User: What surface does this minibinder cover on its target, a YbaB/EbfC family DNA-binding protein from Rhodococcus?

The target sequence: MSASDQRVTEIVESVRTRLGALQDCVAALGVVSGTATSPDGLVRAEVDGNGALTGLWLAEALRGHHTRDVTASILATAHEAARVAAAERARLLGELRGALG

The starting binder: MEEFEFSKEGAIRLAREILKIAKKEKDKAAYEAVAAIVANAENRFGREGYSPEVRELRREANEGLREVRSS

Modelled complex:
Amino acid sequence: MSASDQRVTEIVESVRTRLGALQDCVAALGVVSGTATSPDGLVRAEVDGNGALTGLWLAEALRGHHTRDVTASILATAHEAARVAAAERARLLGELRGALG
Amino acid sequence: MEEFEFSKEGAIRLAREILKIAKKEKDKAAYEAVAAIVANAENRFGREGYSPEVRELRREANEGLREVRSS
Repeated sequence: MSASDQRVTEIVESVRTRLGALQDCVAALGVVSGTATSPDGLVRAEVDGNGALTGLWLAEALRGHHTRDVTASILATAHEAARVAAAERARLLGELRGALG
Repeated sequence: MEEFEFSKEGAIRLAREILKIAKKEKDKAAYEAVAAIVANAENRFGREGYSPEVRELRREANEGLREVRSS
């Protein structure tokens, strides 16, 4: 194998490795989610990588709680889930930027 | 002084409270919570046909989301 052939092989493998990393990162971005649970465990929220609320679970134990407190708990939990998803998305975008080079 | 009822009516009242906050703060997550709450209330508690209140809440949540996204 000539030195020129060895160099081409090394370039191709480098491109393949970078493409694989980009593909992994893009795939991970497609499944980003953030989840949070309220401190009392009665509210759980899930948010996707675009910040959209995709799940909200309210426990029956919320029965009898003041509606204002339930409202505050839901909003706090949804915002925390969004913060978690945003942080994961930002981390992956940073990895993508690094893979590009 | 309202206590949260774990019922369709309770869910509707909860969604209205959250909708007020969403409009005041232009809070995307609050609008989405309204939509999620009314959808779950229909699935979990309602089998008596379509509720006008749920339809209106869903409409207002969707309208609010469009406004937040376009501003």

Advisor: It covers a largely nonpolar helix face, including the target's V70, T71, I74 and L75, along with the strand around L56 and neighboring loops. All structures here are modeled, and every verdict on binding is a prediction computed from them, not a measurement.

User: What does A30->P do in the binder's second helix?

Advisor: It is predicted to bind much worse. A30 only grazes the target's L75, while proline presses against it. Some contacts form elsewhere, but the binder's D27 loses its hydrogen bond to the target's H79, and I18 loses the target's I74. The ring may crowd this spot or distort the helix.

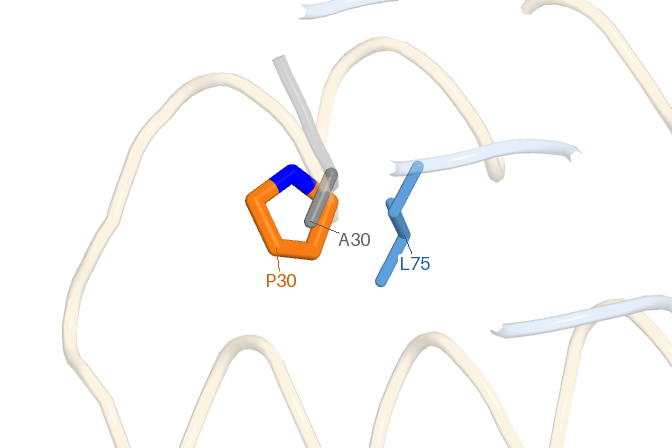
A30->P beside the target's L75, with the old side chain gray, the new one orange and target residues blue. Each close-up shows one of several predicted models, with close polar atoms joined by dashes; some don't hold up in repeat predictions, and the text doesn't count them.

User: And F6->I, in the binder's opening loop?

Advisor: Expect a far weaker binder. F6 lies against the target's A59, E60 and R63, and with isoleucine the model finds no reliable placement for the binder. A branched side chain probably cannot replace the broad, flat ring.

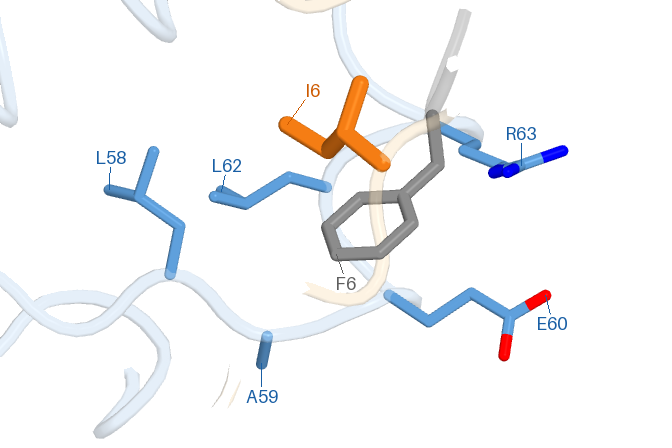
F6->I with the target's A59, E60 and R63.

User: How about N40->K in the second helix?

Advisor: This is predicted to be very harmful. N40 has no consistent target contact in the starting design, yet lysine leaves the binding arrangement uncertain. A long, charged side chain may fit poorly beside the target's strand.

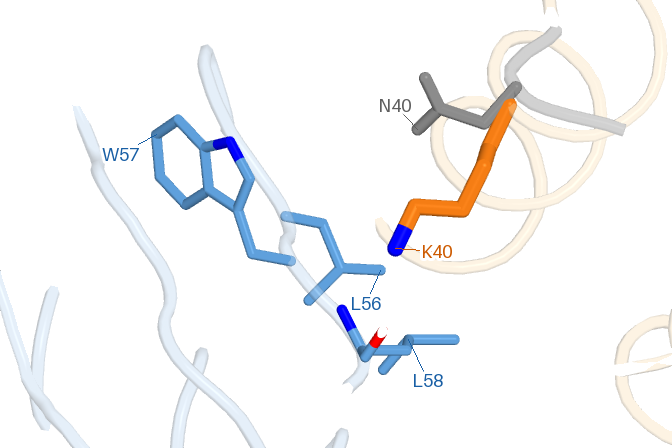
N40->K laid onto the parent's pose, near the target's L56, W57 and L58.

User: What happens with E2->N?

Advisor: The variant is predicted to bind far worse. Either residue in this loop position makes the same backbone-to-backbone hydrogen bond with the target's T67, so the contacts do not explain the drop.

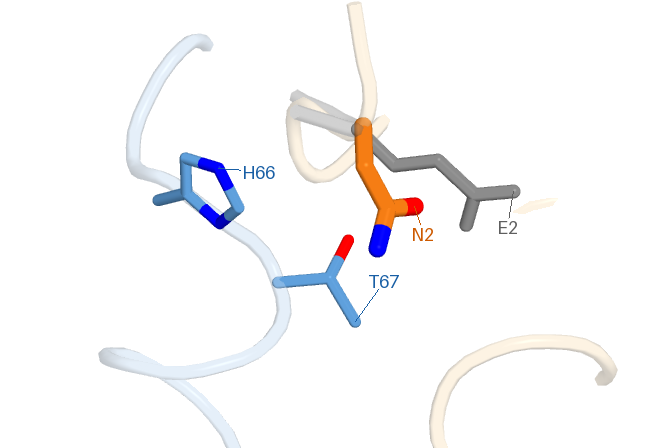
E2->N beside the target's H66 and T67.

User: What about K28->L, early in the second helix?

Advisor: It is expected to be a much weaker binder. K28 donates a hydrogen bond to the backbone of the target's N50. Leucine's side chain cannot do that, which may be why no dependable docking emerges.

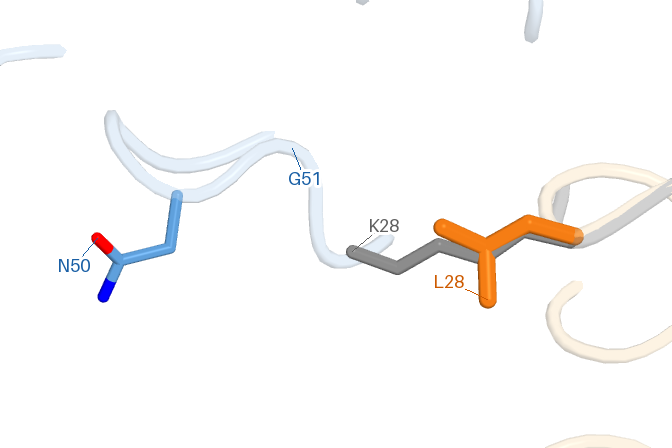
K28->L laid onto the parent's pose, by the target's N50 and G51.

User: And E17->K, in the first helix?

Advisor: This one is predicted to bind better, and it becomes the parent. E17 just brushes the target's T71, whereas lysine rests against T67. The binder's R44 also gains a hydrogen bond to the backbone of the target's L58. Lysine's long, flexible chain plausibly helps seat the binder.

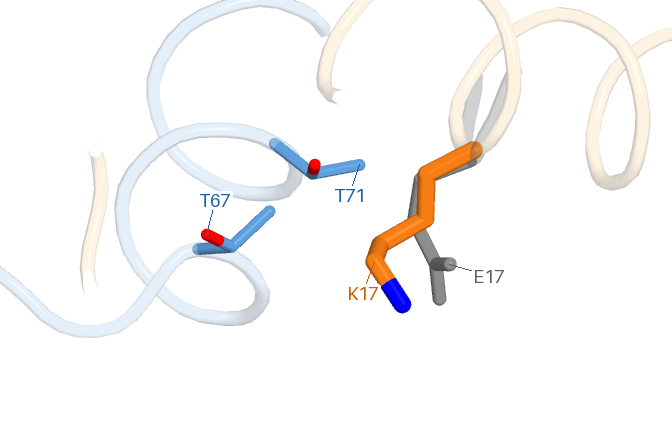
E17->K with the target's T67 and T71.

User: How does its neighbor I18->V fare?

Advisor: It is predicted to be harmful. Isoleucine reaches the target's T71 and I74, but valine, a carbon shorter, keeps only T71. The binder's I37 trades the target's L56 for I74, and A36 picks up the target's L53, apparently without making up the loss.

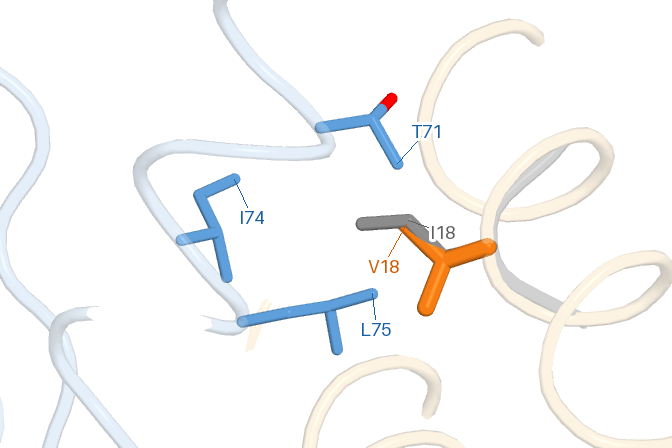
I18->V facing the target's T71, I74 and L75.

User: What does M1->S do at the binder's tip?

Advisor: It is predicted to be harmless, with no clear gain, so the parent stays. Methionine leans on the target's H66, while serine only skims H66, T67 and R68. That terminal contact seems dispensable.

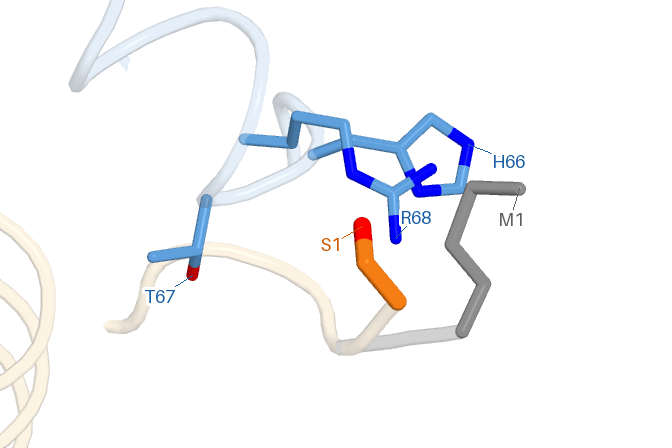
M1->S near the target's H66, T67 and R68.

User: And A29->L, in the second helix?

Advisor: The variant is expected to be a stronger binder and takes over as the parent, keeping K17. Alanine hardly reaches the target's H79, but leucine nestles against both L53 and H79. Filling that space with a nonpolar side chain likely outweighs the contact lost between the binder's E32 and the target's A52.

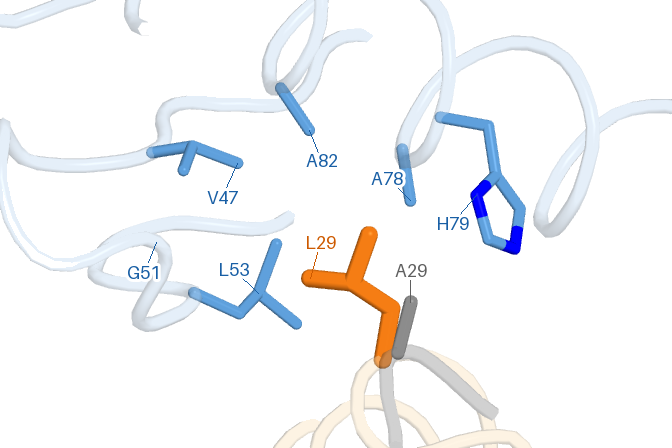
A29->L among target residues including L53, A78 and H79.

User: What about E3->H, in the opening loop?

Advisor: Predicted binding is about the same, and the substitution is not kept. Histidine retains glutamate's contact with the target's G64 and adds H66. An extra contact at this edge evidently counts for little.

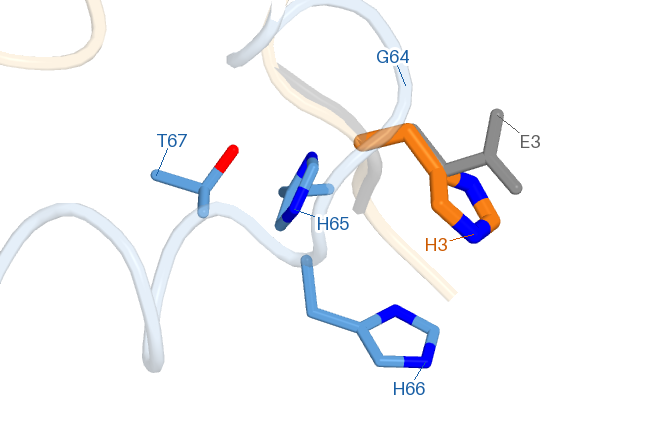
E3->H beside the target's G64, H65 and H66.

User: How does A30->V do?

Advisor: It is predicted to bind much worse. Valine sits more firmly on the target's L75 than alanine does, and the binder's L29 and E32 gain the target's A78 and A52, respectively. Those gains do not explain the outcome. Since proline also fares badly, the position may need a small residue that suits a helix.

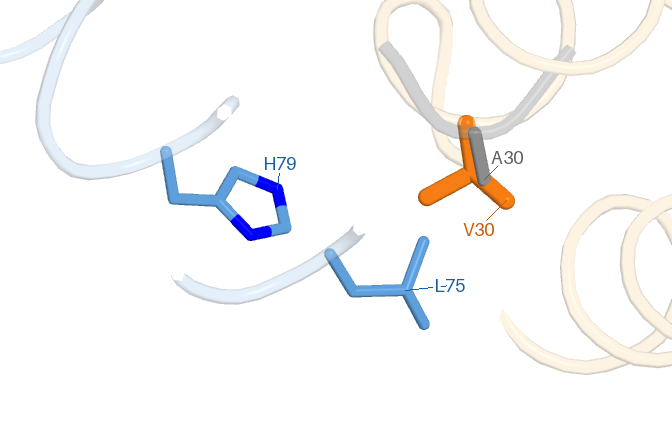
A30->V with the target's L75 and H79.

User: And F6->K?

Advisor: A far weaker binder is expected. Of the ring's partners on the target, lysine keeps R63 and gives up A59 and E60. The binder's N40 and R44 also lose the hydrogen bonds they make in this parent to the backbone of the target's L56 and L58. Taken with isoleucine, this suggests the ring helps hold the binder along that strand.

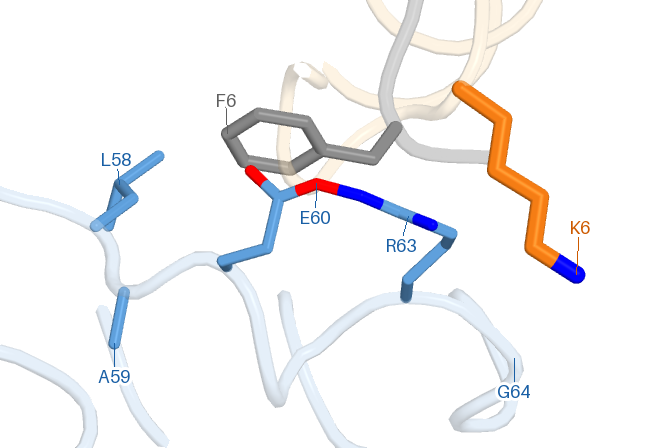
F6->K near the target's A59, E60 and R63.

User: What happens with I21->K in the first helix?

Advisor: It is predicted to bind worse. Isoleucine lies against the target's L75, whereas lysine finds no lasting partner and the binder shifts position. A charged group is probably a poor match for that greasy patch.

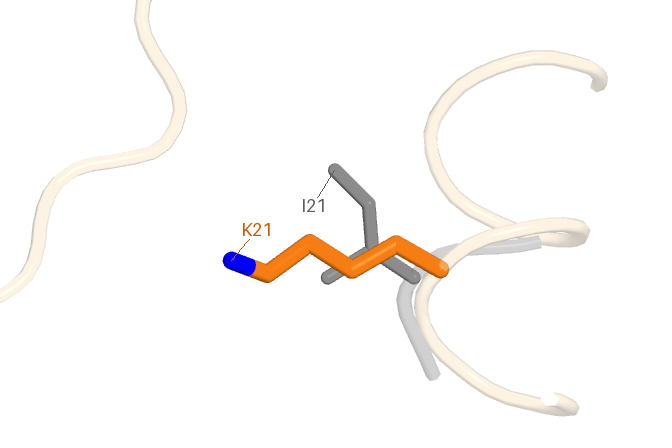
I21->K, with the parent laid onto the variant's pose and no target residue close enough to draw.

User: And K28->E?

Advisor: The substitution is predicted to be very harmful. In this parent, K28 hydrogen-bonds to the backbone of the target's G51. Glutamate holds no stable contact, though the binder's E32 regains the target's A52. Neither glutamate nor leucine can donate a side-chain hydrogen bond to a carbonyl, which may account for both results.

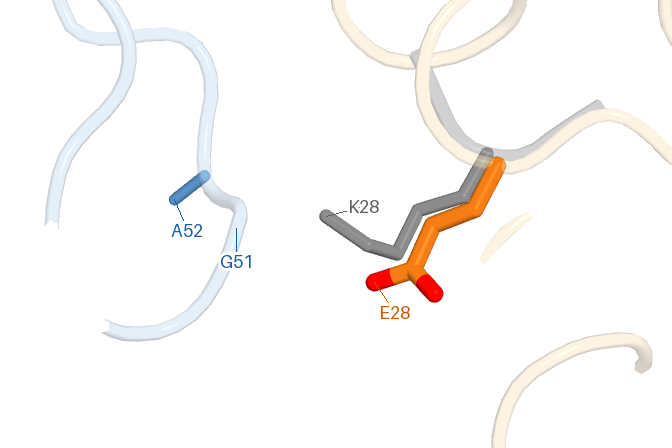
K28->E beside the target's G51 and A52.

User: How about F4->W, in the opening loop?

Advisor: It is expected to be a weaker binder. Tryptophan preserves phenylalanine's contacts with the target's L62 and V70, and its backbone hydrogen bonds to G64, H65 and T67. However, the binder's F6 loses the target's A59, so the larger ring may nudge the loop out of place.

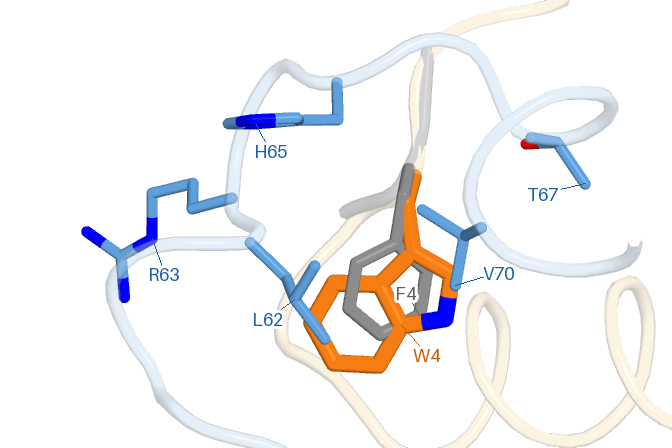
F4->W with the target's L62, H65, T67 and V70.

User: What does E32->L do in the second helix?

Advisor: Binding is predicted to be far worse. E32 both touches the target's L53 and hydrogen-bonds to its backbone, and with leucine the model cannot settle on a trustworthy complex. Leucine offers nonpolar surface but cannot accept a hydrogen bond through its side chain, the likely missing piece.

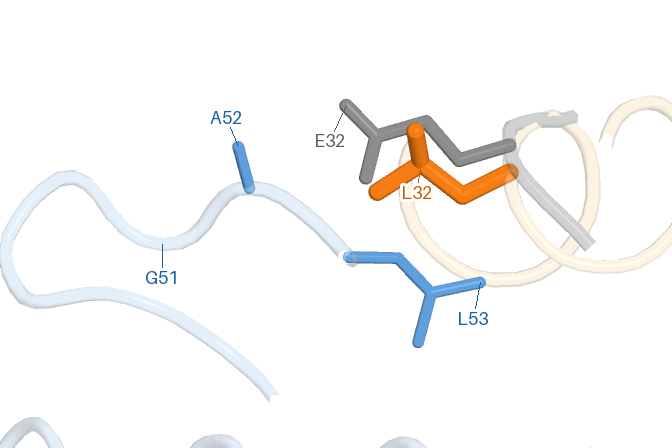
E32->L laid onto the parent's pose, near the target's G51, A52 and L53.

User: And N40->L?

Advisor: It is predicted to bind much worse. The parent's N40 hydrogen-bonds to the backbone of the target's L56. Leucine instead meets the target's L75 and H79, with the binder docked differently. Together with lysine, this suggests that a compact polar side chain suits the strand edge.

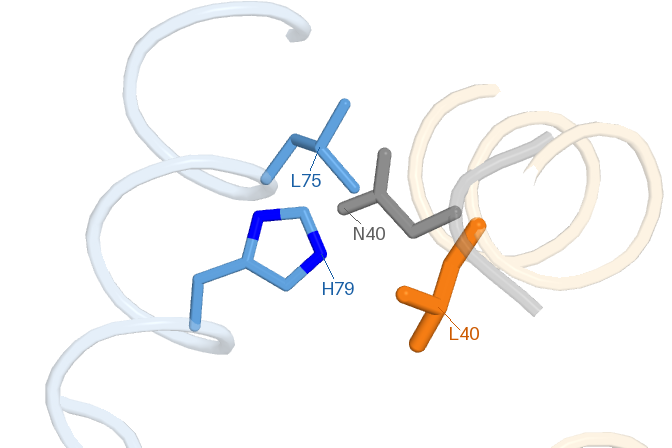
N40->L with the target's L75 and H79, the parent laid onto the variant's pose.

User: Which design comes out best overall?

Advisor: The one carrying E17->K + A29->L. It is predicted to bind far better than the starting design, and its interface is modeled with confidence.

Its sequence: MEEFEFSKEGAIRLARKILKIAKKEKDKLAYEAVAAIVANAENRFGREGYSPEVRELRREANEGLREVRSS

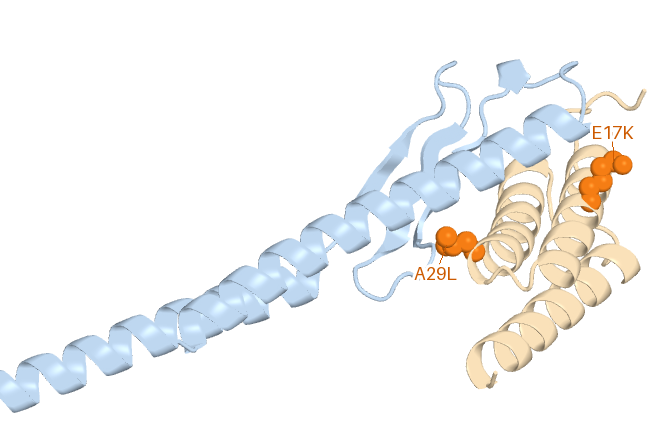
The final complex, with the target pale blue, the binder pale orange and the side chains that differ from the start as orange spheres.

User: So what does this target want from a binder?

Advisor: The predictions favor nonpolar side chains of the right size, bordered by hydrogen bonds to the target's backbone. In the binder's opening loop, that means phenylalanine at 4 for the target's L62 and V70, and at 6 for A59, E60 and R63.

Along the target's helix, they favor the binder's I18 over T71 and I74, I21 on L75, and K17 against T67. The binder's L29 bridges the target's L53 and H79, while position 30 does best as alanine. The binder's L14, D27, A36, I37 and R44 also contact the target, but no variant tests them.

Along the target's loop and strand, they favor polar partners for the backbone: the binder's K28 for G51, E32 for L53 and N40 for L56. Positions 1 and 3 tolerate the substitutions tried, while E2 is worth keeping, for reasons that remain unclear.

The predictions argue against putting leucine in place of those polar partners, reversing the charge at 28, placing lysine at 21 or 40, shortening 18, enlarging 4 or 30, or removing the ring at 6.